# Side-chain replacements in a nanobody modelled against a bacterial acyl carrier protein

A phenylalanine near the start of a helix was the most distinctive residue of the site examined on this bacterial acyl carrier protein. It lay at one end of a largely helical, hydrophobic surface bordered by acidic side chains.

Target sequence: MKETKQLLKDLKNLISKETGVSREEIALNSHFEEDLNIDTFEFANLMISVEEVFNVEINPEDIEKIKTVQNLLHFLEDNL

Starting nanobody sequence: EVQLVESGGGLVQAGGSLRLSCVASGIIYPLVYMAWYRQPPGNERDWVATIAGDRTYYADSVKGRFTVSRDNAKNTLYLQMNSLEPEDTATYYCWDLGNDIWGQGTLVTVSS

A model of the two together, with the target as the first chain:
């Protein structure tokens, strides 16, 4: 519970830093492309930053499943 | 126009080696997350290896035998394939996430 709340805060900060999207616009159900207007290049750079900051591997099969902020949060919960 | 072109495929005996190249041209965005896939005859396309930033990672079936690398000056992704086995026979494709584009593939046939 506490770890998940902190993880979400850290994730929102990283998304905002890497893409320029304001933290207030980022919700769990936000779609990266459709809601946040993050294109594939921005998304690729975001995934690399997530790998670096959280020390995880995000392979192409994982990429396919990561469409919303919540999807990414769940991926991190499962792989940290 | 963004284009990825694979080369280096061919016929090789089991235990042999090949190096595949994937040359990118007309790219709009820097190549930051790239992967190799393969499609065995009559089967689905499977992930093989990824290079993301400075990190590399591999499917279990190729760990220790295959090495992915990149030459940014040449916009070229490589796949060094060692200790090849007949089950490595497939068409190999490169893919770039940022530009969301696939190459057309290069055939590797490993004979016993």
């Amino acid at each position: 519970m506490k770890e998940t709340k902190q993880l979400l805060k850290d994730l929102k900060n990283l998304i905002s830093k890497e893409t320029g999207v304001s933290r207030e616009e980022i919700a769990l159900n936000s779609h990266f492309e459709e809601d946040l207007n993050i294109d594939t290049f921005e998304f690729a750079n975001l995934m690399i930053s997530v790998e670096e900051v959280f020390n995880v591997e995000i392979n192409p099969e994982d990429i396919e499943k990561i469409k919303t902020v919540q999807n990414l949060l769940h991926f991190l919960e499962d792989n940290l | 126009e963004v284009q990825l072109v694979e080369s280096g495929g061919g016929l090789v005996q089991a235990g042999g080696s090949l190096r595949l190249s994937c040359v990118a041209s007309g790219i709009i965005y820097p190549l930051v997350y790239m992967a190799w896939y393969r499609q065995p005859p009559g089967n689905e396309r499977d992930w093989v290896a990824t290079i993301a930033g400075d990190r590399t990672y591999y499917a279990d079936s190729v760990k220790g035998r295959f090495t992915v690398s990149r030459d940014n000056a040449k916009n070229t992704l490589y796949l060094q394939m060692n200790s090849l086995e007949p089950e490595d026979t497939a068409t190999y494709y490169c893919w770039d996430l940022g530009n969301d584009i696939w190459g057309q593939g290069t055939l590797v046939t490993v004979s016993s």

All structures and outcomes described here were predicted by computation, and none was checked by experiment. Residues were numbered sequentially along each chain, without an antibody numbering scheme.

In the starting nanobody, Tyr29, Pro30 and Val32 of CDR1 gathered around that phenylalanine, target Phe41. Arg55 and Tyr57 of CDR2 faced target Glu51, Leu97 of CDR3 rested on target Ala44 and Ile63, and framework aromatics covered target Pro60. Each mutant was made from the best design so far, called the template, and compared with it.

## Pro30Ser

Replacing Pro30 in CDR1 with serine was expected to give a far weaker binder. Proline had lain against target Phe41, whereas the mutant could not be placed reliably on the target. Serine may have cost both a nonpolar contact and the backbone restraint that shaped the loop.

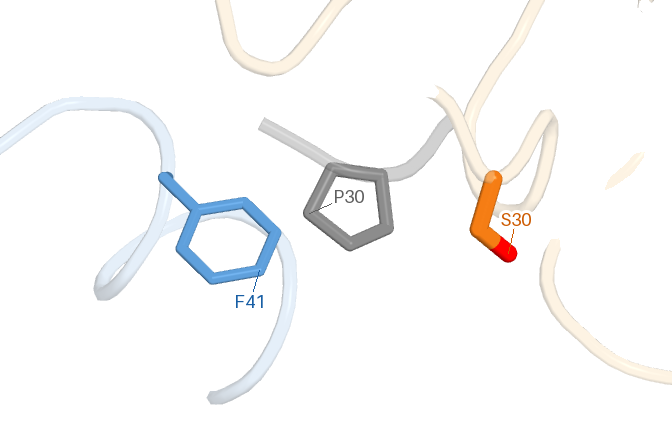
Pro30Ser is overlaid on the template's pose beside target Phe41, with the old side chain gray, the new one orange and the target residue blue. Each close-up shows one of several predicted models, with close polar atoms joined by dashes; the text counts only contacts that most of the models share.

## Pro30Val and Tyr33Trp

The CDR1 double mutant Pro30Val/Tyr33Trp was expected to bind much more weakly. In the template, Pro30 touched target Phe41, while Tyr33 hydrogen-bonded to the backbone of target Ile58 and contacted Ile63. No dependable complex emerged for the mutant, and the two effects could not be separated.

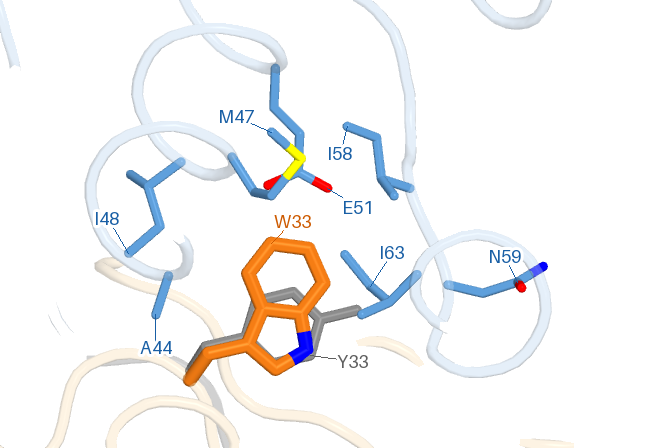
Tyr33Trp is shown among target Met47, Ile48, Glu51, Ile58 and Ile63.

## Pro30Met

With Pro30Met, a far weaker binder was predicted. The proline contact with target Phe41 gave way to an uncertain binding mode. Because methionine is hydrophobic, nonpolar character alone seemed insufficient here, and the compact, rigid ring probably mattered.

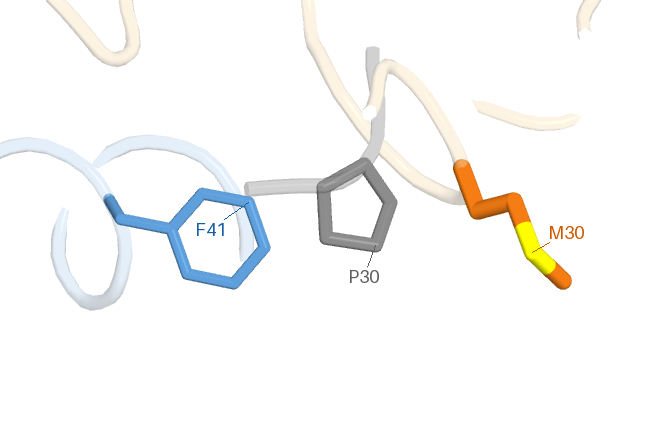
Pro30Met is superimposed on the template's pose next to target Phe41.

## Ala35Gln and Leu97Pro

Combining Ala35Gln in CDR1 with Leu97Pro in CDR3 was expected to weaken binding greatly. Ala35 had only grazed target Pro60, Leu97 had covered target Ala44 and Ile63, and the mutant had no reliable placement. Crowding by glutamine or distortion of CDR3 by proline could each have contributed.

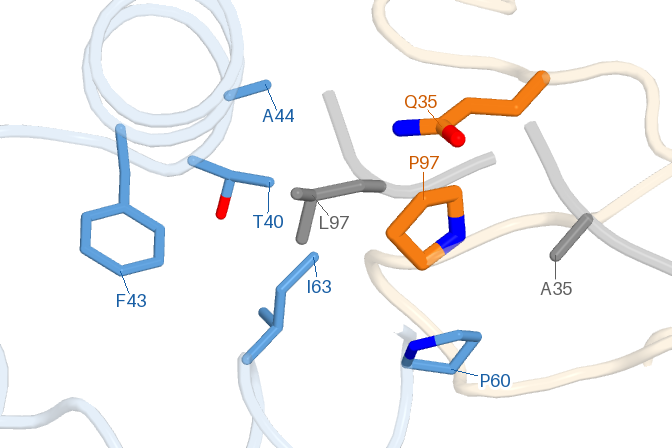
Ala35Gln and Leu97Pro appear with target Phe43, Ala44, Pro60 and Ile63.

## Tyr57Arg

The CDR2 mutant Tyr57Arg was expected to be a stronger binder and became the template. Tyrosine had hydrogen-bonded to target Glu51 and lain against Glu51 and Glu57. Arginine formed a salt bridge with target Glu51, stayed against Glu57, and hydrogen-bonded to Asn59 and the Ile58 backbone. A flexible cation apparently suited this acidic edge well enough to outweigh the loss of a hydrogen bond between binder Arg55 and target Asn55.

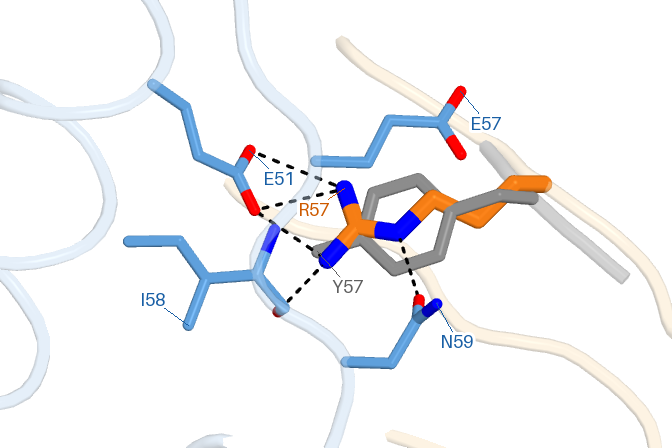
Tyr57Arg is shown with target Glu51, Glu57, Ile58 and Asn59.

## Tyr29Arg

Tyr29Arg, in CDR1, was predicted to give a stronger binder and was carried forward. In the template, tyrosine hydrogen-bonded to target Asp39 and leaned on Phe41. Arginine kept the ring contact and formed a salt bridge with the aspartate, although binder Val32 lost contact with target Phe41. The gain plausibly came from pairing charges while still covering the aromatic ring.

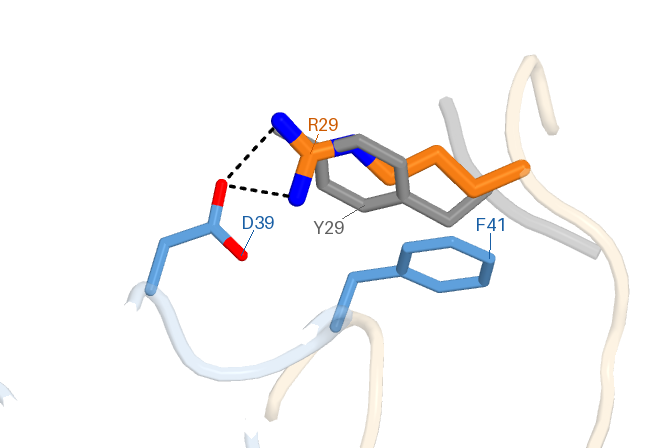
Tyr29Arg is shown beside target Asp39 and Phe41.

## Gly98Ala

A weaker binder was expected from Gly98Ala in CDR3. The glycine backbone had hydrogen-bonded to target Thr40 and to the backbone of Phe41. Alanine retained the Thr40 bond but exchanged the other for packing against Phe41, which seemed a poor trade in this template.

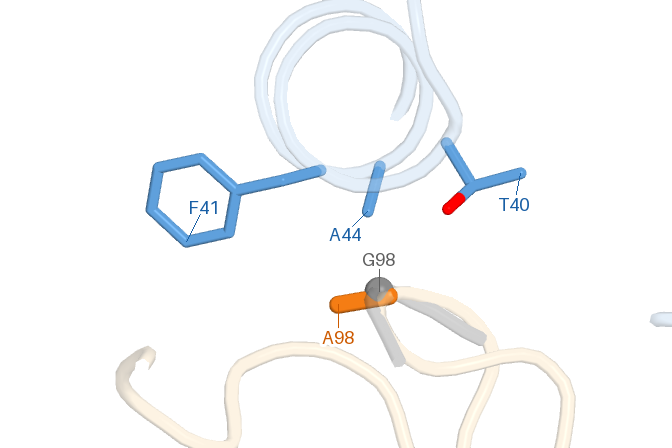
Gly98Ala is drawn with target Thr40, Phe41 and Ala44.

## Tyr33Phe

The CDR1 mutant Tyr33Phe was expected to be a weaker binder. Tyrosine had hydrogen-bonded to the backbone of target Ile58 and touched Pro60, whereas phenylalanine lay against target Met47. Binder Val32 regained target Phe41, and binder Arg55 exchanged its backbone hydrogen bond and packing at target Glu51 for a salt bridge. These adjustments apparently did not compensate for the missing hydroxyl.

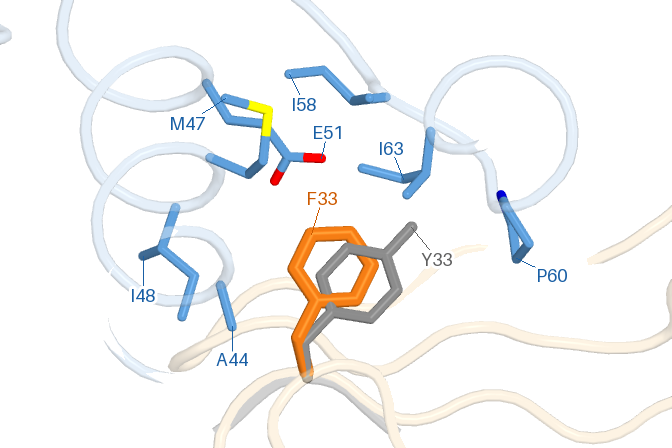
Tyr33Phe appears among target Met47, Glu51, Ile58 and Pro60.

## Leu97Thr and Asp100Tyr

Together, the CDR3 replacements Leu97Thr and Asp100Tyr were predicted to make a much weaker binder. Threonine still contacted target Ala44 and Ile63, and position 100 moved its marginal contact from target Thr40 to Glu64. Binder Tyr33 gained a hydrogen bond to target Glu51, but binder Trp47 left target Pro60 and binder Gly98 lost its backbone bond to target Phe41. Poorer hydrophobic coverage by threonine was one possible cause, although neither replacement was tried alone.

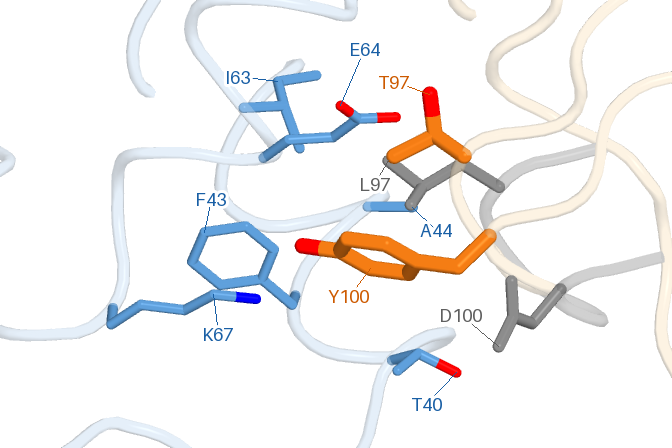
Leu97Thr and Asp100Tyr are shown with target Thr40, Ala44, Ile63 and Glu64.

## Arg29Tyr and Tyr33His

Pairing the reversion Arg29Tyr with Tyr33His was expected to yield a far weaker binder. In the template, these CDR1 positions supplied the salt bridge to target Asp39 and a hydrogen bond to the Ile58 backbone; the mutant had no trustworthy placement. Since Tyr29 had supported a defined complex in the previous template, histidine was the likelier cause of that loss.

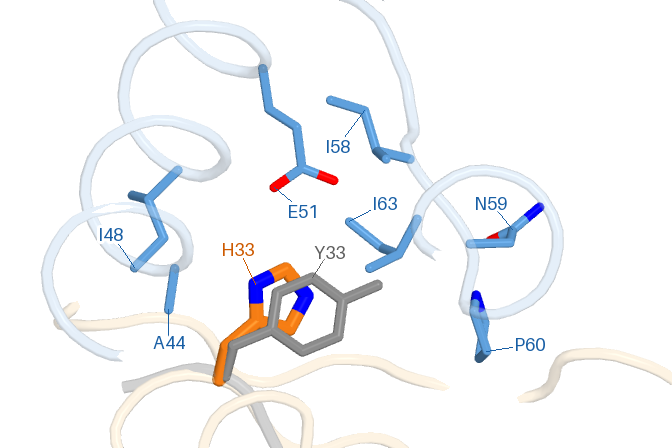
Tyr33His is drawn near target Ile48, Glu51, Ile58 and Pro60.

## Leu97Trp

Expected binding was much weaker after Leu97Trp. Leucine had brought CDR3 against target Ala44 and Ile63, but no convincing complex was obtained with tryptophan. The indole may have been too bulky for a patch that fitted a medium-sized aliphatic side chain.

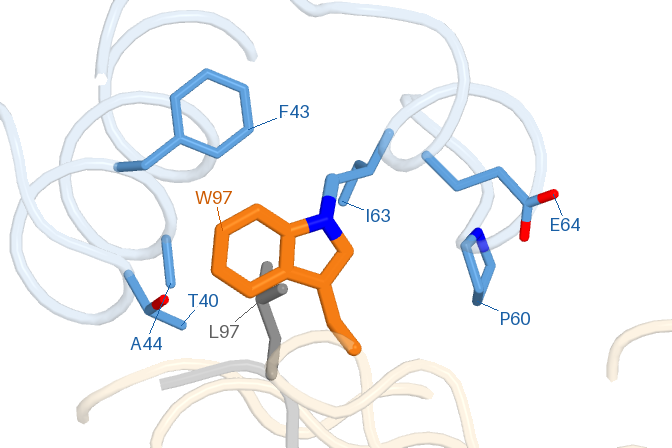
Leu97Trp is shown with target Phe43, Ala44, Pro60 and Ile63.

## Arg55Phe

The nanobody carrying Arg55Phe in CDR2 was expected to be a far weaker binder. Phenylalanine kept arginine's packing against target Glu51 but lost the hydrogen bond to its backbone, while binder Ala52 gained contact with target Ile48. A neutral ring without a hydrogen-bond donor was probably a poor partner for this acidic region.

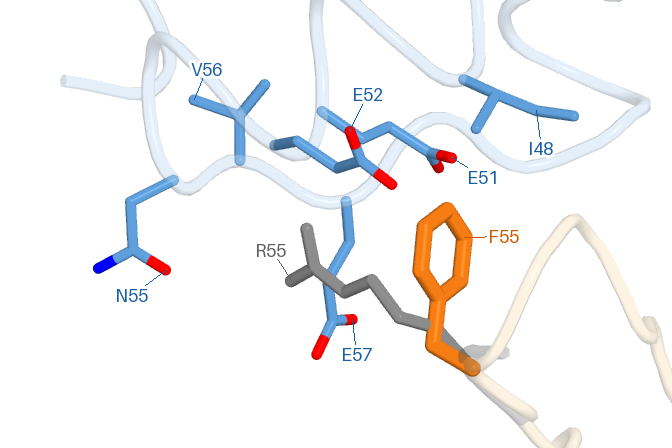
Arg55Phe appears beside target Ile48, Glu51, Glu52 and Asn55.

## Ala52Arg

Ala52Arg, in CDR2, was predicted to produce a weaker binder. Alanine had scarcely reached target Ile48 and Glu51; arginine lay against Ile48, formed a salt bridge with Glu51 and hydrogen-bonded to Asn59. However, binder Arg57 switched its salt bridge from target Glu51 to Glu57 and lost its bond to the Ile58 backbone, and binder Arg55 lost its packing on target Glu51. The added arginine seemed to compete with neighbours that were already well placed.

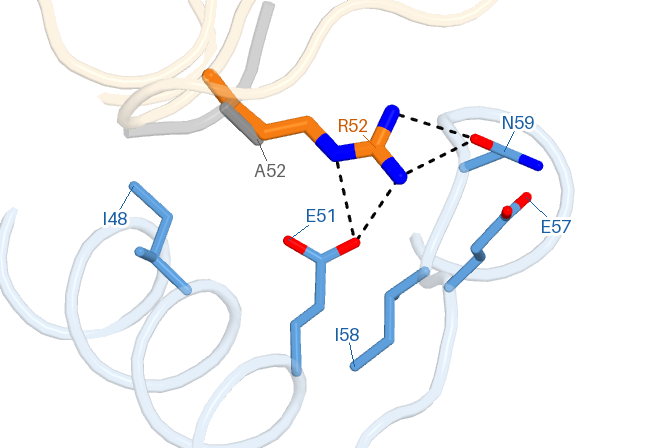
Ala52Arg is shown with target Ile48, Glu51, Glu57, Ile58 and Asn59.

## Tyr33Phe and Gly98Ala

The double mutant Tyr33Phe/Gly98Ala was expected to be a stronger binder and became the template, although each replacement alone had been unfavorable. Position 33 gave up its hydrogen bond to target Ile58 and its contact with Pro60 to settle against Met47, Ile48 and Glu51. Position 98 lost its backbone bonds to target Thr40 and Phe41 and instead rested on Thr40.

Elsewhere, binder Val32 reached target Ala44, binder Tyr37 hydrogen-bonded to target Asn59, binder Arg55 shifted its packing from target Glu51 to Glu52, and binder Trp47 left target Pro60. These scattered changes suggested that the pair let the nanobody seat itself differently, in a way neither replacement achieved alone.

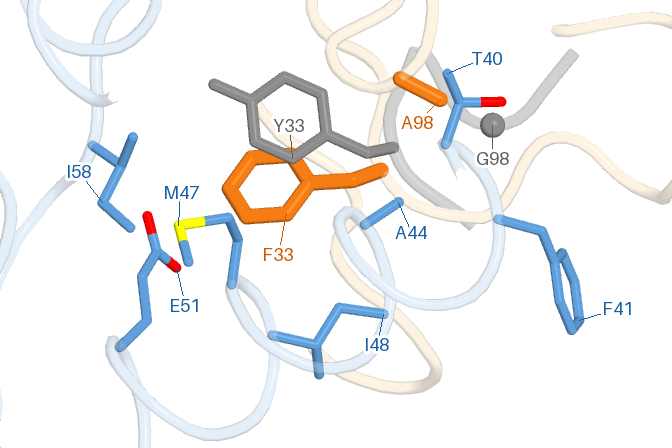
Tyr33Phe and Gly98Ala are shown with target Thr40, Phe41, Met47, Ile48 and Glu51.

## Asp100Asn

Asp100Asn left expected binding about the same, and the template was retained. Both side chains at this CDR3 position lay against target Ile63, suggesting that the contact depended little on charge.

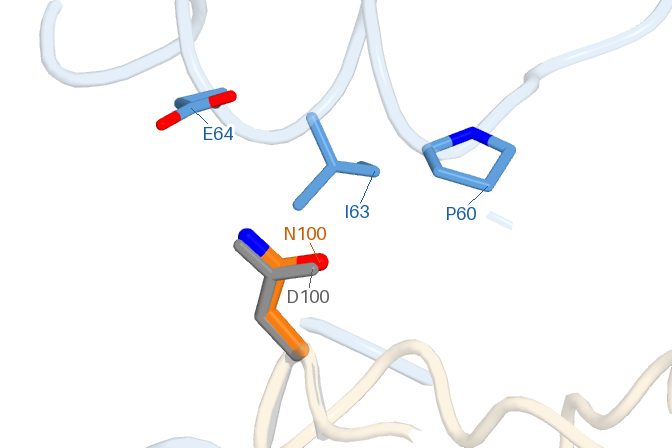
Asp100Asn is drawn beside target Pro60, Ile63 and Glu64.

## Phe33Gly and Leu97Trp

A far weaker binder was predicted when Phe33Gly was combined with Leu97Trp. Phe33 had covered target Met47, Ile48 and Glu51, and Leu97 had covered target Phe43, Ala44, Met47 and Ile63. The mutant could not be positioned with confidence. Tryptophan had already been unfavorable in the previous template, so glycine's share remained unknown.

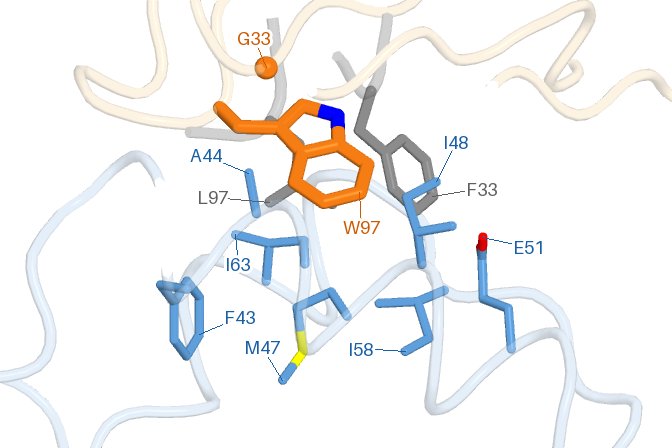
Phe33Gly and Leu97Trp appear with target Phe43, Ala44, Met47, Ile48 and Ile63.

## Ala52Phe

The Ala52Phe mutant was expected to be a much weaker binder. Alanine had only brushed target Ile48 and Glu51, and phenylalanine left the binding mode unresolved. Taken with the arginine result, this suggested that the position had little room for a large side chain.

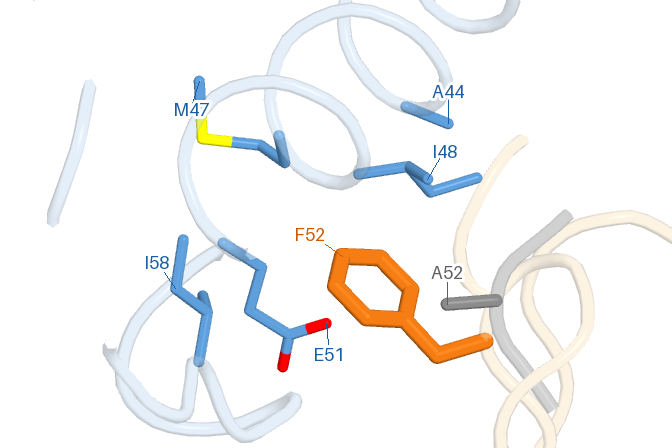
Ala52Phe is shown near target Met47, Ile48 and Glu51.

## Phe33Asp

Phe33Asp sharply weakened predicted binding. The ring had lain against target Met47, Ile48 and Glu51, and no reliable complex was found with aspartate. A carboxylate there would probably have lost hydrophobic contact and been repelled by the glutamate.

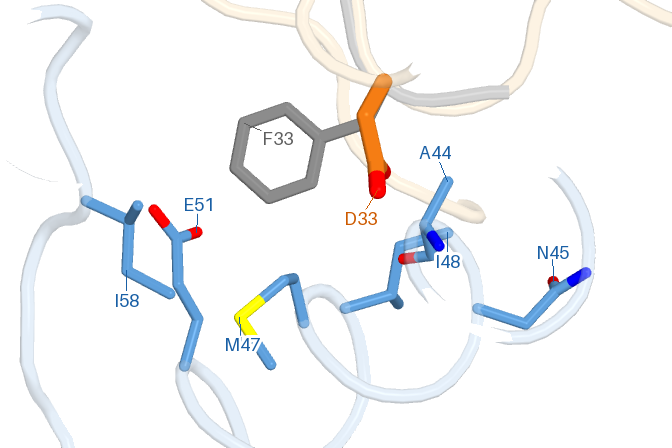
Phe33Asp is overlaid on the template's pose among target Ala44, Met47, Ile48 and Glu51.

## Arg55Ile

With Arg55Ile, the nanobody was expected to be a far weaker binder. Arginine had formed a salt bridge with target Glu51 and lain along Glu52, whereas the mutant's orientation was uncertain. Like phenylalanine, isoleucine offered these acids neither charge nor side-chain hydrogen bonds, which could explain both outcomes.

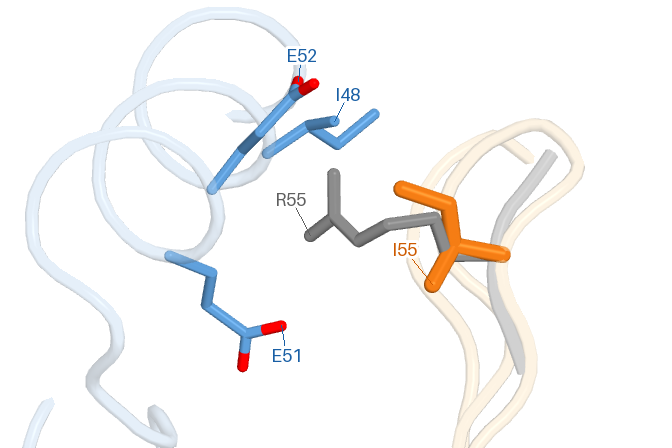
Arg55Ile is superimposed on the template's pose beside target Ile48, Glu51 and Glu52.

## The final design and the preferences of the site

The best design carried Tyr29Arg, Tyr33Phe, Tyr57Arg and Gly98Ala. It was expected to be a far stronger binder than the starting nanobody, and its interface was modelled with confidence.

Final nanobody sequence: EVQLVESGGGLVQAGGSLRLSCVASGIIRPLVFMAWYRQPPGNERDWVATIAGDRTRYADSVKGRFTVSRDNAKNTLYLQMNSLEPEDTATYYCWDLANDIWGQGTLVTVSS

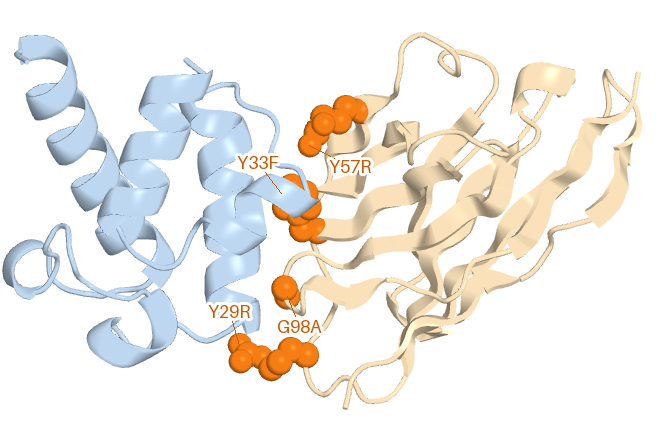
The whole final complex is shown with the target pale blue, the binder pale orange and the side chains that differ from the start as orange spheres.

The predictions favored a hydrophobic center flanked by positive charge. At the center, binder Leu97 covered target Phe43, Ala44, Met47 and Ile63, and binder Phe33 covered target Met47 and Ile48, with phenylalanine preferred to tyrosine only alongside binder Ala98. The binder aromatics Tyr37, Trp95 and Trp102 surrounded target Pro60 but were never varied. At the acidic edges, arginine was favored at binder position 29 for target Asp39, at 55 for target Glu51, and at 57 for target Glu51 and Glu57.

Within the binder, the predictions also favored keeping proline at 30 and a small residue at 52, while position 100 accepted aspartate or asparagine. They disfavored hydrophobic replacements at 55, an acid at 33, tryptophan at 97, and a further arginine at 52, where it appeared to compete for a target glutamate that was already paired.